# A nanobody against a helix and strand of a Caldivirga RidA family protein

The nanobody covers one face of a helix and the neighboring strands of its target, a RidA family protein from Caldivirga. This surface is largely hydrophobic, with polar groups along the helix. All structures and binding outcomes here are computational estimates, and none has been measured.

Target: MMIVTAQRFIPMRVNVGPVSMGAGLNLDEFLRRVNNAVAEISRELESKGNVKAMGFTMVQVTVSNIDGLLIVGWAQVE

Starting nanobody: QVQLVESGGGSVQAGGSLRLSCAASGNPLSRYLTGWFRQAPGKEREGVAALFFGGRIAYYADSVKGRFTVSLDNAKNTVYLQMNSLKPEDTALYYCAAGLLGSPNGRKSSGLFKYWGQGTQVTVSA

Co-folded model of the target and the binder:
């Protein structure tokens, strides 16, 4: 029994000096990217073994000057 | 399986505020992607705000960012849209919606939302 992970990052906001601006994603595109990331993580986790359990967590983080959503999936595999 | 009922719509002068409510029966909304959409006469329906991951992640259309706030009250199984600094262009029929993430073919965001309310009218006069 083994725990495996996979993750994706989706930008939300770009900070340039004192200016904060959107990362070029309107609401529709942002949601589409979140959905696709969850689907891609699921497929990646399934490729690592026979999945017994799976879950997701999400957190807003800053990478350099980009505020975004980090999506982490985990799975218990055999 | 969730049924959604919106309330709180009405008429207000520009600069005013309204709070929309979307009460859910059935499954807890914390398990869903929830969102607010709006449709003005002669225009396509557009997304306004989305809330997911138990109410911890919110994202807004650029046109409402900084003026509107979406939130979830788990005890009441109700999602809210607080609308401040209202403008005549915010006039529309507002819908609450819920759905699930992870669809293998989510090409349009509206396709992520399986459950919809009846809508509540917001009218903003100059």
């Amino acid at each position: 029994m083994m725990i495996v992970t996979a993750q994706r990052f989706i930008p939300m906001r770009v900070n340039v000096g004192p200016v904060s601006m959107g990362a070029g994603l309107n609401l529709d595109e942002f949601l589409r990217r979140v959905n696709n990331a969850v689907a891609e993580i699921s497929r990646e986790l399934e490729s690592k073994g026979n999945v017994k359990a799976m879950g997701f967590t999400m957190v807003q983080v800053t990478v350099s000057n980009i505020d975004g959503l980090l999506i982490v999936g985990w799975a218990q595999v055999e | 399986q969730v049924q959604l009922v919106e309330s709180g719509g009405g008429s207000v002068q520009a600069g005013g505020s309204l709070r929309l409510s979307c009460a859910a029966s059935g499954n807890p909304l914390s398990r869903y992607l929830t969102g607010w959409f709006r449709q003005a006469p002669g225009k396509e329906r557009e997304g306004v705000a989305a809330l997911f991951f138990g109410g911890r992640i919110a994202y807004y259309a650029d046109s409402v960012k900084g003026r509107f706030t979406v939130s979830l009250d788990n005890a009441k199984n109700t999602v809210y849209l607080q609308m401040n600094s209202l403008k005549p262009e915010d006039t529309a029929l507002y819908y609450c919606a819920a759905g699930l993430l992870g669809s293998p073919n989510g090409r349009k965001s509206s396709g992520l939302f399986k459950y919809w309310g009846q809508g509540t009218q917001v009218t903003v006069s100059a």

Numbering is sequential along each chain rather than following an antibody scheme. Each variant is compared with the working design, the best so far.

## CDR2 and the target's strands

F53M with Y59W is predicted to diminish binding. Binder Y59 lies against target M12, L27 and F30 and hydrogen-bonds to the L25 backbone. Tryptophan keeps the packing but loses that bond. Methionine at 53 retains target M58 but loses T57, and the pose shifts.

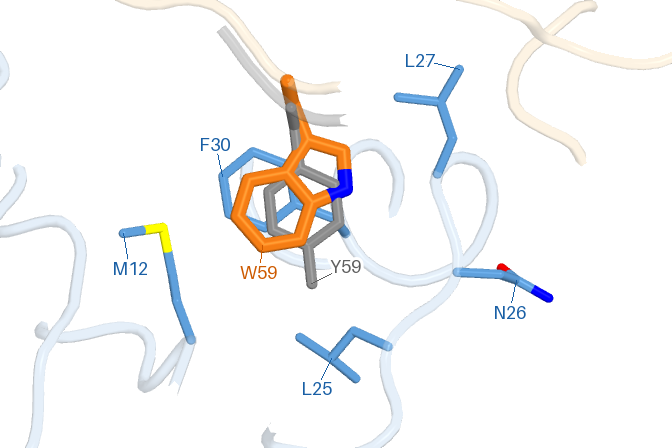
Y59W near target M12, L25, L27 and F30, with the old side chain gray, the new one orange and target residues blue. Only one of the repeated predictions is pictured each time, with dashes for its possible hydrogen bonds; some don't hold up in repeat predictions, and the text doesn't count them.

F52W with F53M ranks far lower. Binder F52 sits among target F30, V34, M58 and L69. In a shifted pose, tryptophan keeps only L69 of these and meets M12, Q60 and G68, while the methionine moves to target Q60 and D67. The larger ring may not fit the original hollow.

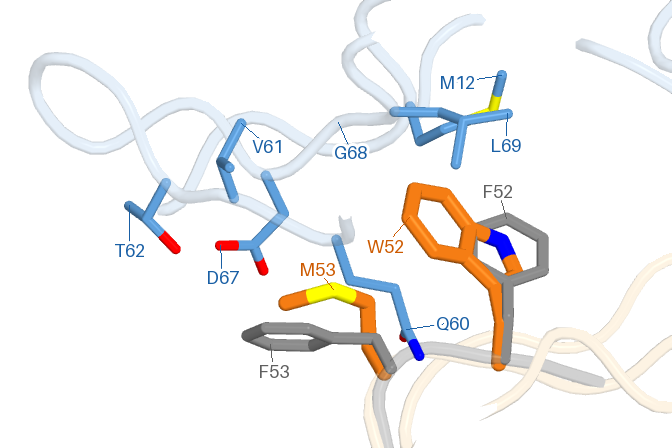
F52W and F53M near target M12, Q60, D67 and L69, with the old binder overlaid on the new pose.

Combining I57T and Y59W gives a much poorer predicted binder. The smaller, more polar threonine trades target Q60 and L69 for M21 and M58. Tryptophan again lacks the bond to target L25, and as the nanobody moves, its F52 loses target L69.

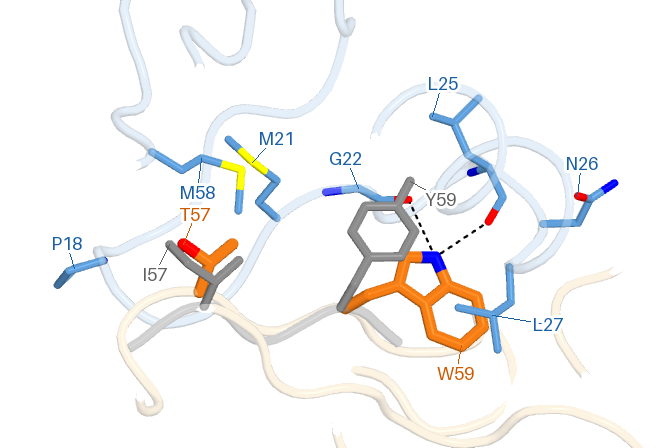
I57T and Y59W near target M21, L25, L27 and M58.

## Both loops across the helix and strands

L101F with S109R is predicted to diminish binding sharply. In CDR3, L101 rests on target V34 and N35, while S109 hydrogen-bonds to D28 and packs against L31. The bulkier replacements end up elsewhere, phenylalanine on target F56 and M58 and arginine on V38, suggesting that the loop cannot hold them in its original position.

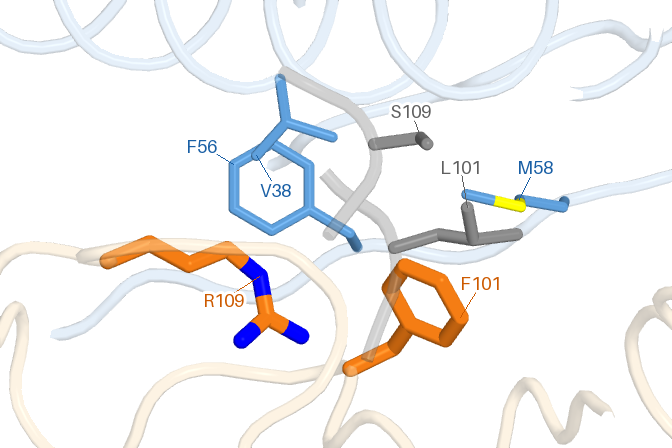
L101F and S109R near target V38, F56 and M58, with the old binder overlaid on the new pose.

A58K with Y59M ranks much lower. Lysine only grazes target Q60, as alanine grazed M12. Methionine keeps target M12 and F30 but loses L27 and has no hydroxyl to offer the L25 backbone. The pose shifts, taking binder F52 off target F30.

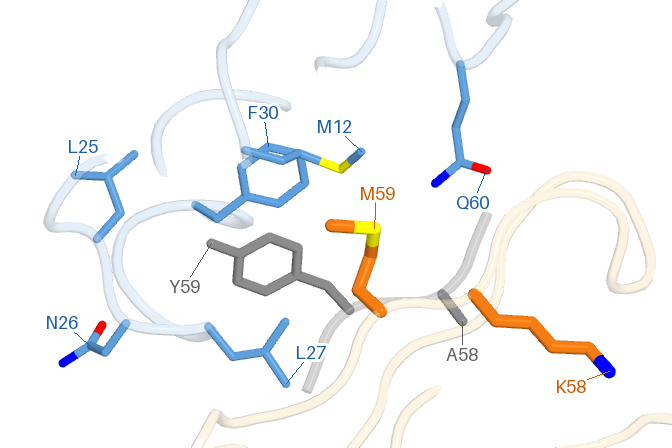
A58K and Y59M near target M12, L25, F30 and Q60.

G102N with G106F leaves predicted binding about the same. Position 102 gives up its backbone hydrogen bond to target N35 and meets T57 instead. Position 106, previously just brushing target R32, now lays a ring on V34, V38, F56 and I71 in a shifted pose. The new hydrophobic contact may offset the losses, but the pair is not kept.

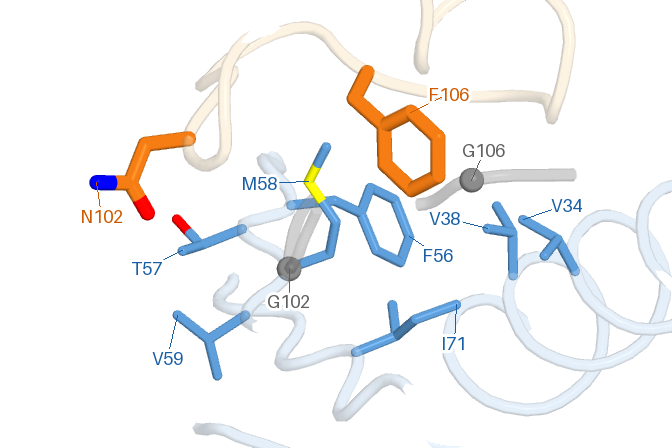
G102N and G106F near target V34, V38, F56 and T57, with the old binder overlaid on the new pose.

Y59W with L100G makes a far poorer predicted binder. No reliable pose emerges, so new contacts cannot be read. The tyrosine hydroxyl is gone again, and although binder L100 hardly touches target N35, glycine there could loosen CDR3.

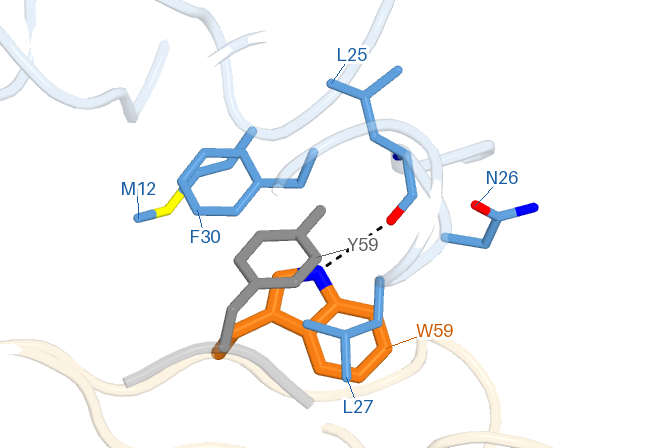
Y59W near target M12, L25, L27 and F30.

## CDR3 along the helix, with its CDR2 neighbor

S109G with S110A ranks lower. Glycine keeps the backbone hydrogen bond to target D28 but loses serine's side-chain bond and its packing on D28 and L31. Position 110 loses only a faint touch on target D28. With the pose retained, the missing side chain at 109 is a plausible cause.

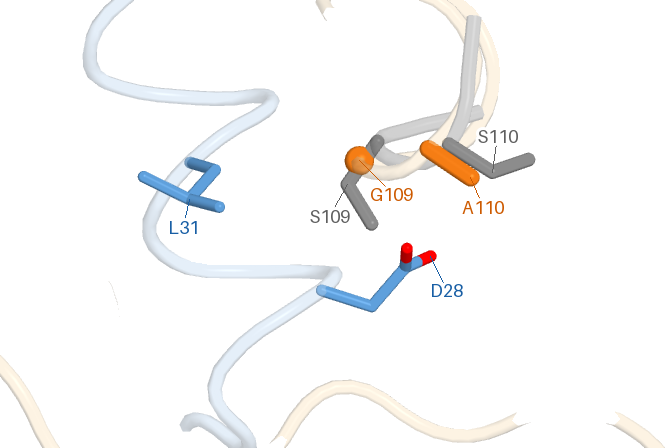
S109G and S110A beside target D28 and L31.

S103R with L112D is predicted to diminish binding greatly. Binder S103 bonds to target N35 through its backbone, and L112 covers L31 and N35. The variant has no dependable pose, but a carboxylate beside the target's leucine would probably be costly.

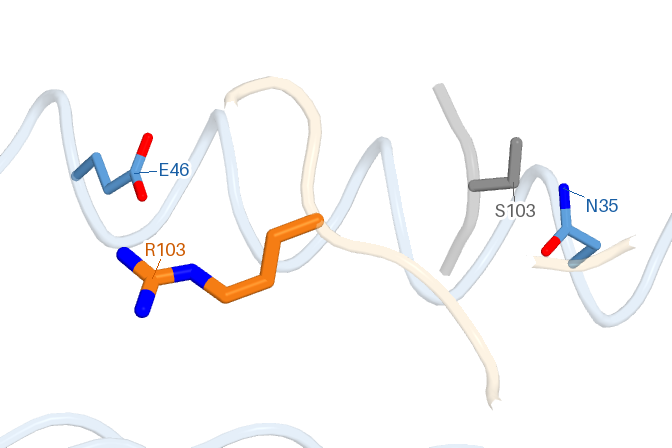
S103R near target N35 and E46, with the variant overlaid on the earlier pose.

F52W with G102Q also ranks far lower, and its placement is uncertain. Tryptophan might crowd the hollow at target F30, V34 and M58, while glutamine might disturb the backbone shape that lets binder G102 bond to target N35.

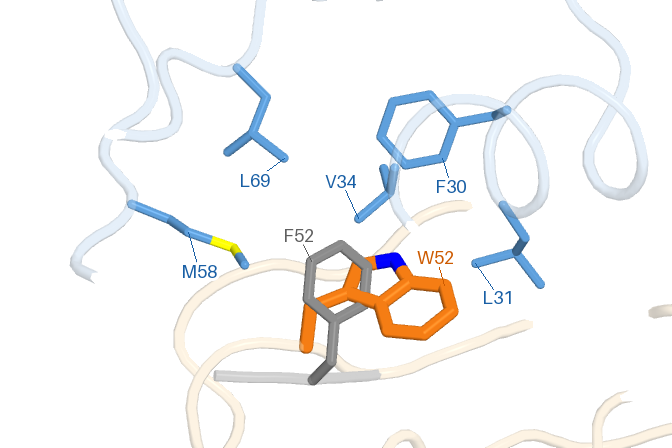
F52W near target F30, V34, M58 and L69, with the variant overlaid on the earlier pose.

S103L with G111D is predicted to boost binding and becomes the working design. Leucine preserves the backbone hydrogen bond to target N35, and position 111 has no lasting target contact before or after. The pose shifts, but the contacts do not explain the gain.

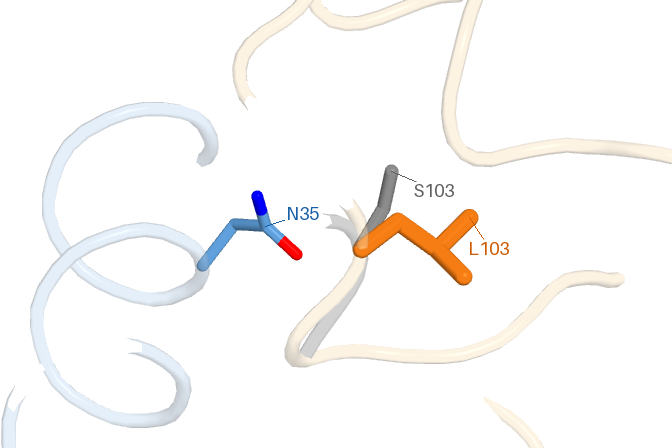
S103L beside target N35.

N105R with S109F is a much poorer predicted binder than this new working design. Position 105 makes no stable target contact in either form. Phenylalanine at 109 still reaches target L31 but loses the hydrogen bonds to D28, and binder L103 loses its bond to target N35. The ring may be pushing the loop out of register with the helix.

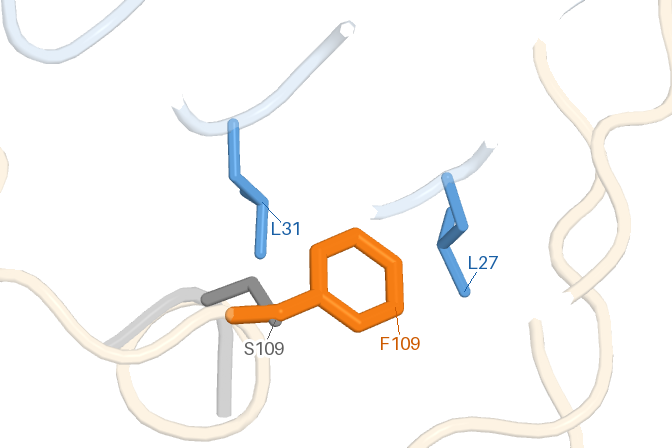
S109F near target L27 and L31, with the old binder overlaid on the new pose.

## The rim and center of the interface

L33F in CDR1 with R56Y in CDR2 ranks far lower. The original residues only skim target L31 and Q60, respectively, and neither new ring finds a lasting contact. The damage looks indirect: the pose shifts, and binder F52, F53 and I57 lose target L69, T57 and Q60, respectively.

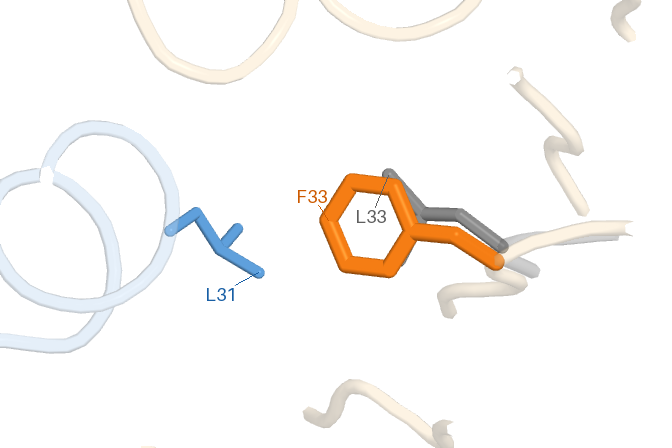
L33F beside target L31.

L100H with G106V gives a better predicted binder, and both replacements join the working design. Histidine grazes target N35 just as leucine did. Valine turns glycine's marginal contact with target R32 into real packing. That added surface could explain the gain, though histidine's share is not isolated.

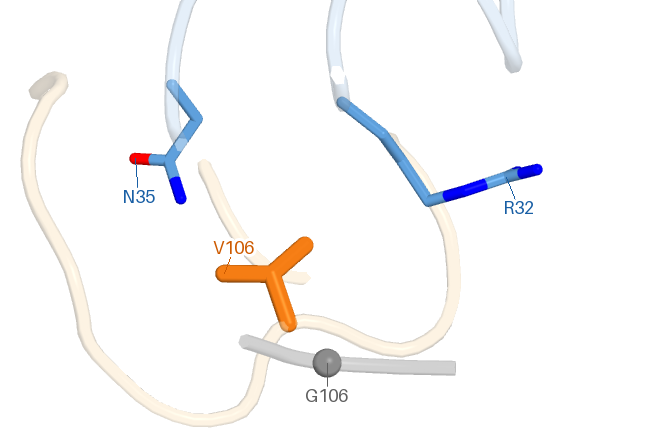
G106V near target R32 and N35.

L101T with S109R is predicted to diminish binding severely. The nanobody adopts a different pose, in which threonine touches target M58 in place of leucine's V34, N35 and V38. Arginine again leaves target D28 and L31 for V38, so its positive charge does not secure the aspartate.

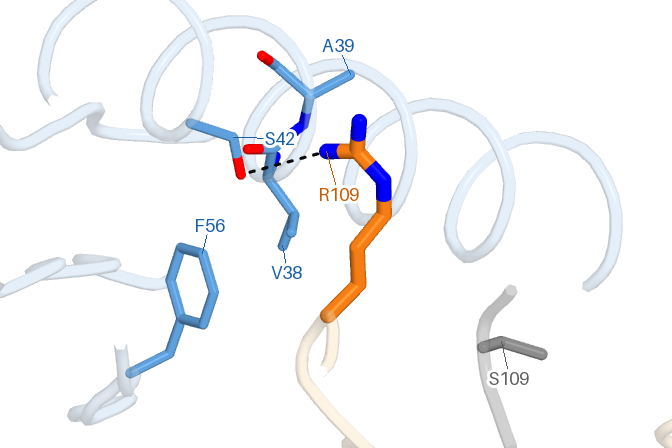
S109R near target V38, A39, S42 and F56, with the old binder overlaid on the new pose.

F53P with S109A ranks higher and is carried forward. Proline keeps only a light touch on target M58, which binder L101 now packs against. Alanine loses serine's side-chain hydrogen bond but keeps the backbone bond to target D28 and, unlike glycine, the packing on D28 and L31. A methyl group thus seems sufficient there, although either replacement could supply the gain.

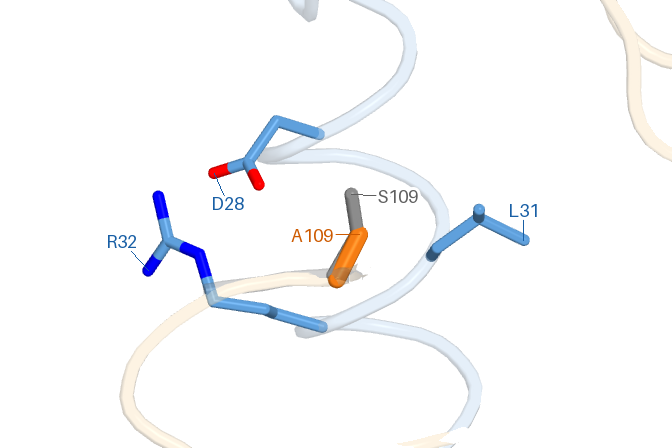
S109A beside target D28, L31 and R32.

## The whole interface

The best design carries F53P, L100H, S103L, G106V, S109A and G111D. It ranks far higher than the starting nanobody and has a confidently modelled interface.

Final nanobody: QVQLVESGGGSVQAGGSLRLSCAASGNPLSRYLTGWFRQAPGKEREGVAALFPGGRIAYYADSVKGRFTVSLDNAKNTVYLQMNSLKPEDTALYYCAAGHLGLPNVRKASDLFKYWGQGTQVTVSA

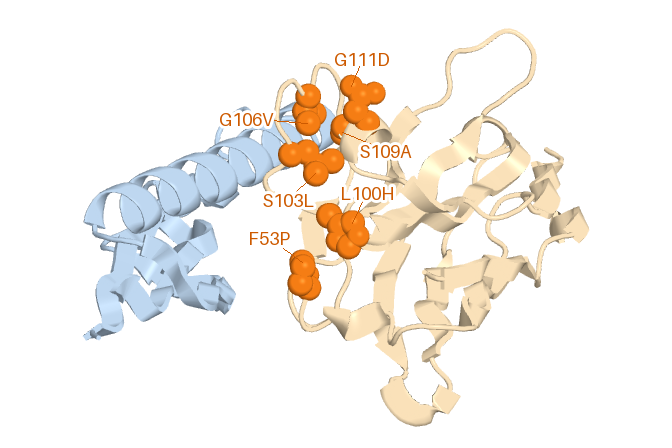
The final complex, with the target pale blue, the binder pale orange and the replaced side chains as orange spheres.

Since every replacement comes paired, preferences at single positions are inferences. In CDR2, the predictions favor phenylalanine at 52 against target F30, L31, V34 and M58, and isoleucine at 57 across the strands. They also favor tyrosine at 59, which combines packing with a hydrogen bond to the target's L25 backbone. Binder A50, L112 and F113 provide hydrophobic cover for target L31.

Along the helix, they favor leucine at 101, backbone hydrogen bonds from 102 and 103 to target N35, and valine at 106 against target R32. Position 109 appears to need a small side chain that packs on target D28 and L31 while its backbone bonds to D28.

The predictions argue against tryptophan at 52 or 59, glycine or bulky residues at 109, aspartate at 112, and extra aromatic rings at 33 and 56.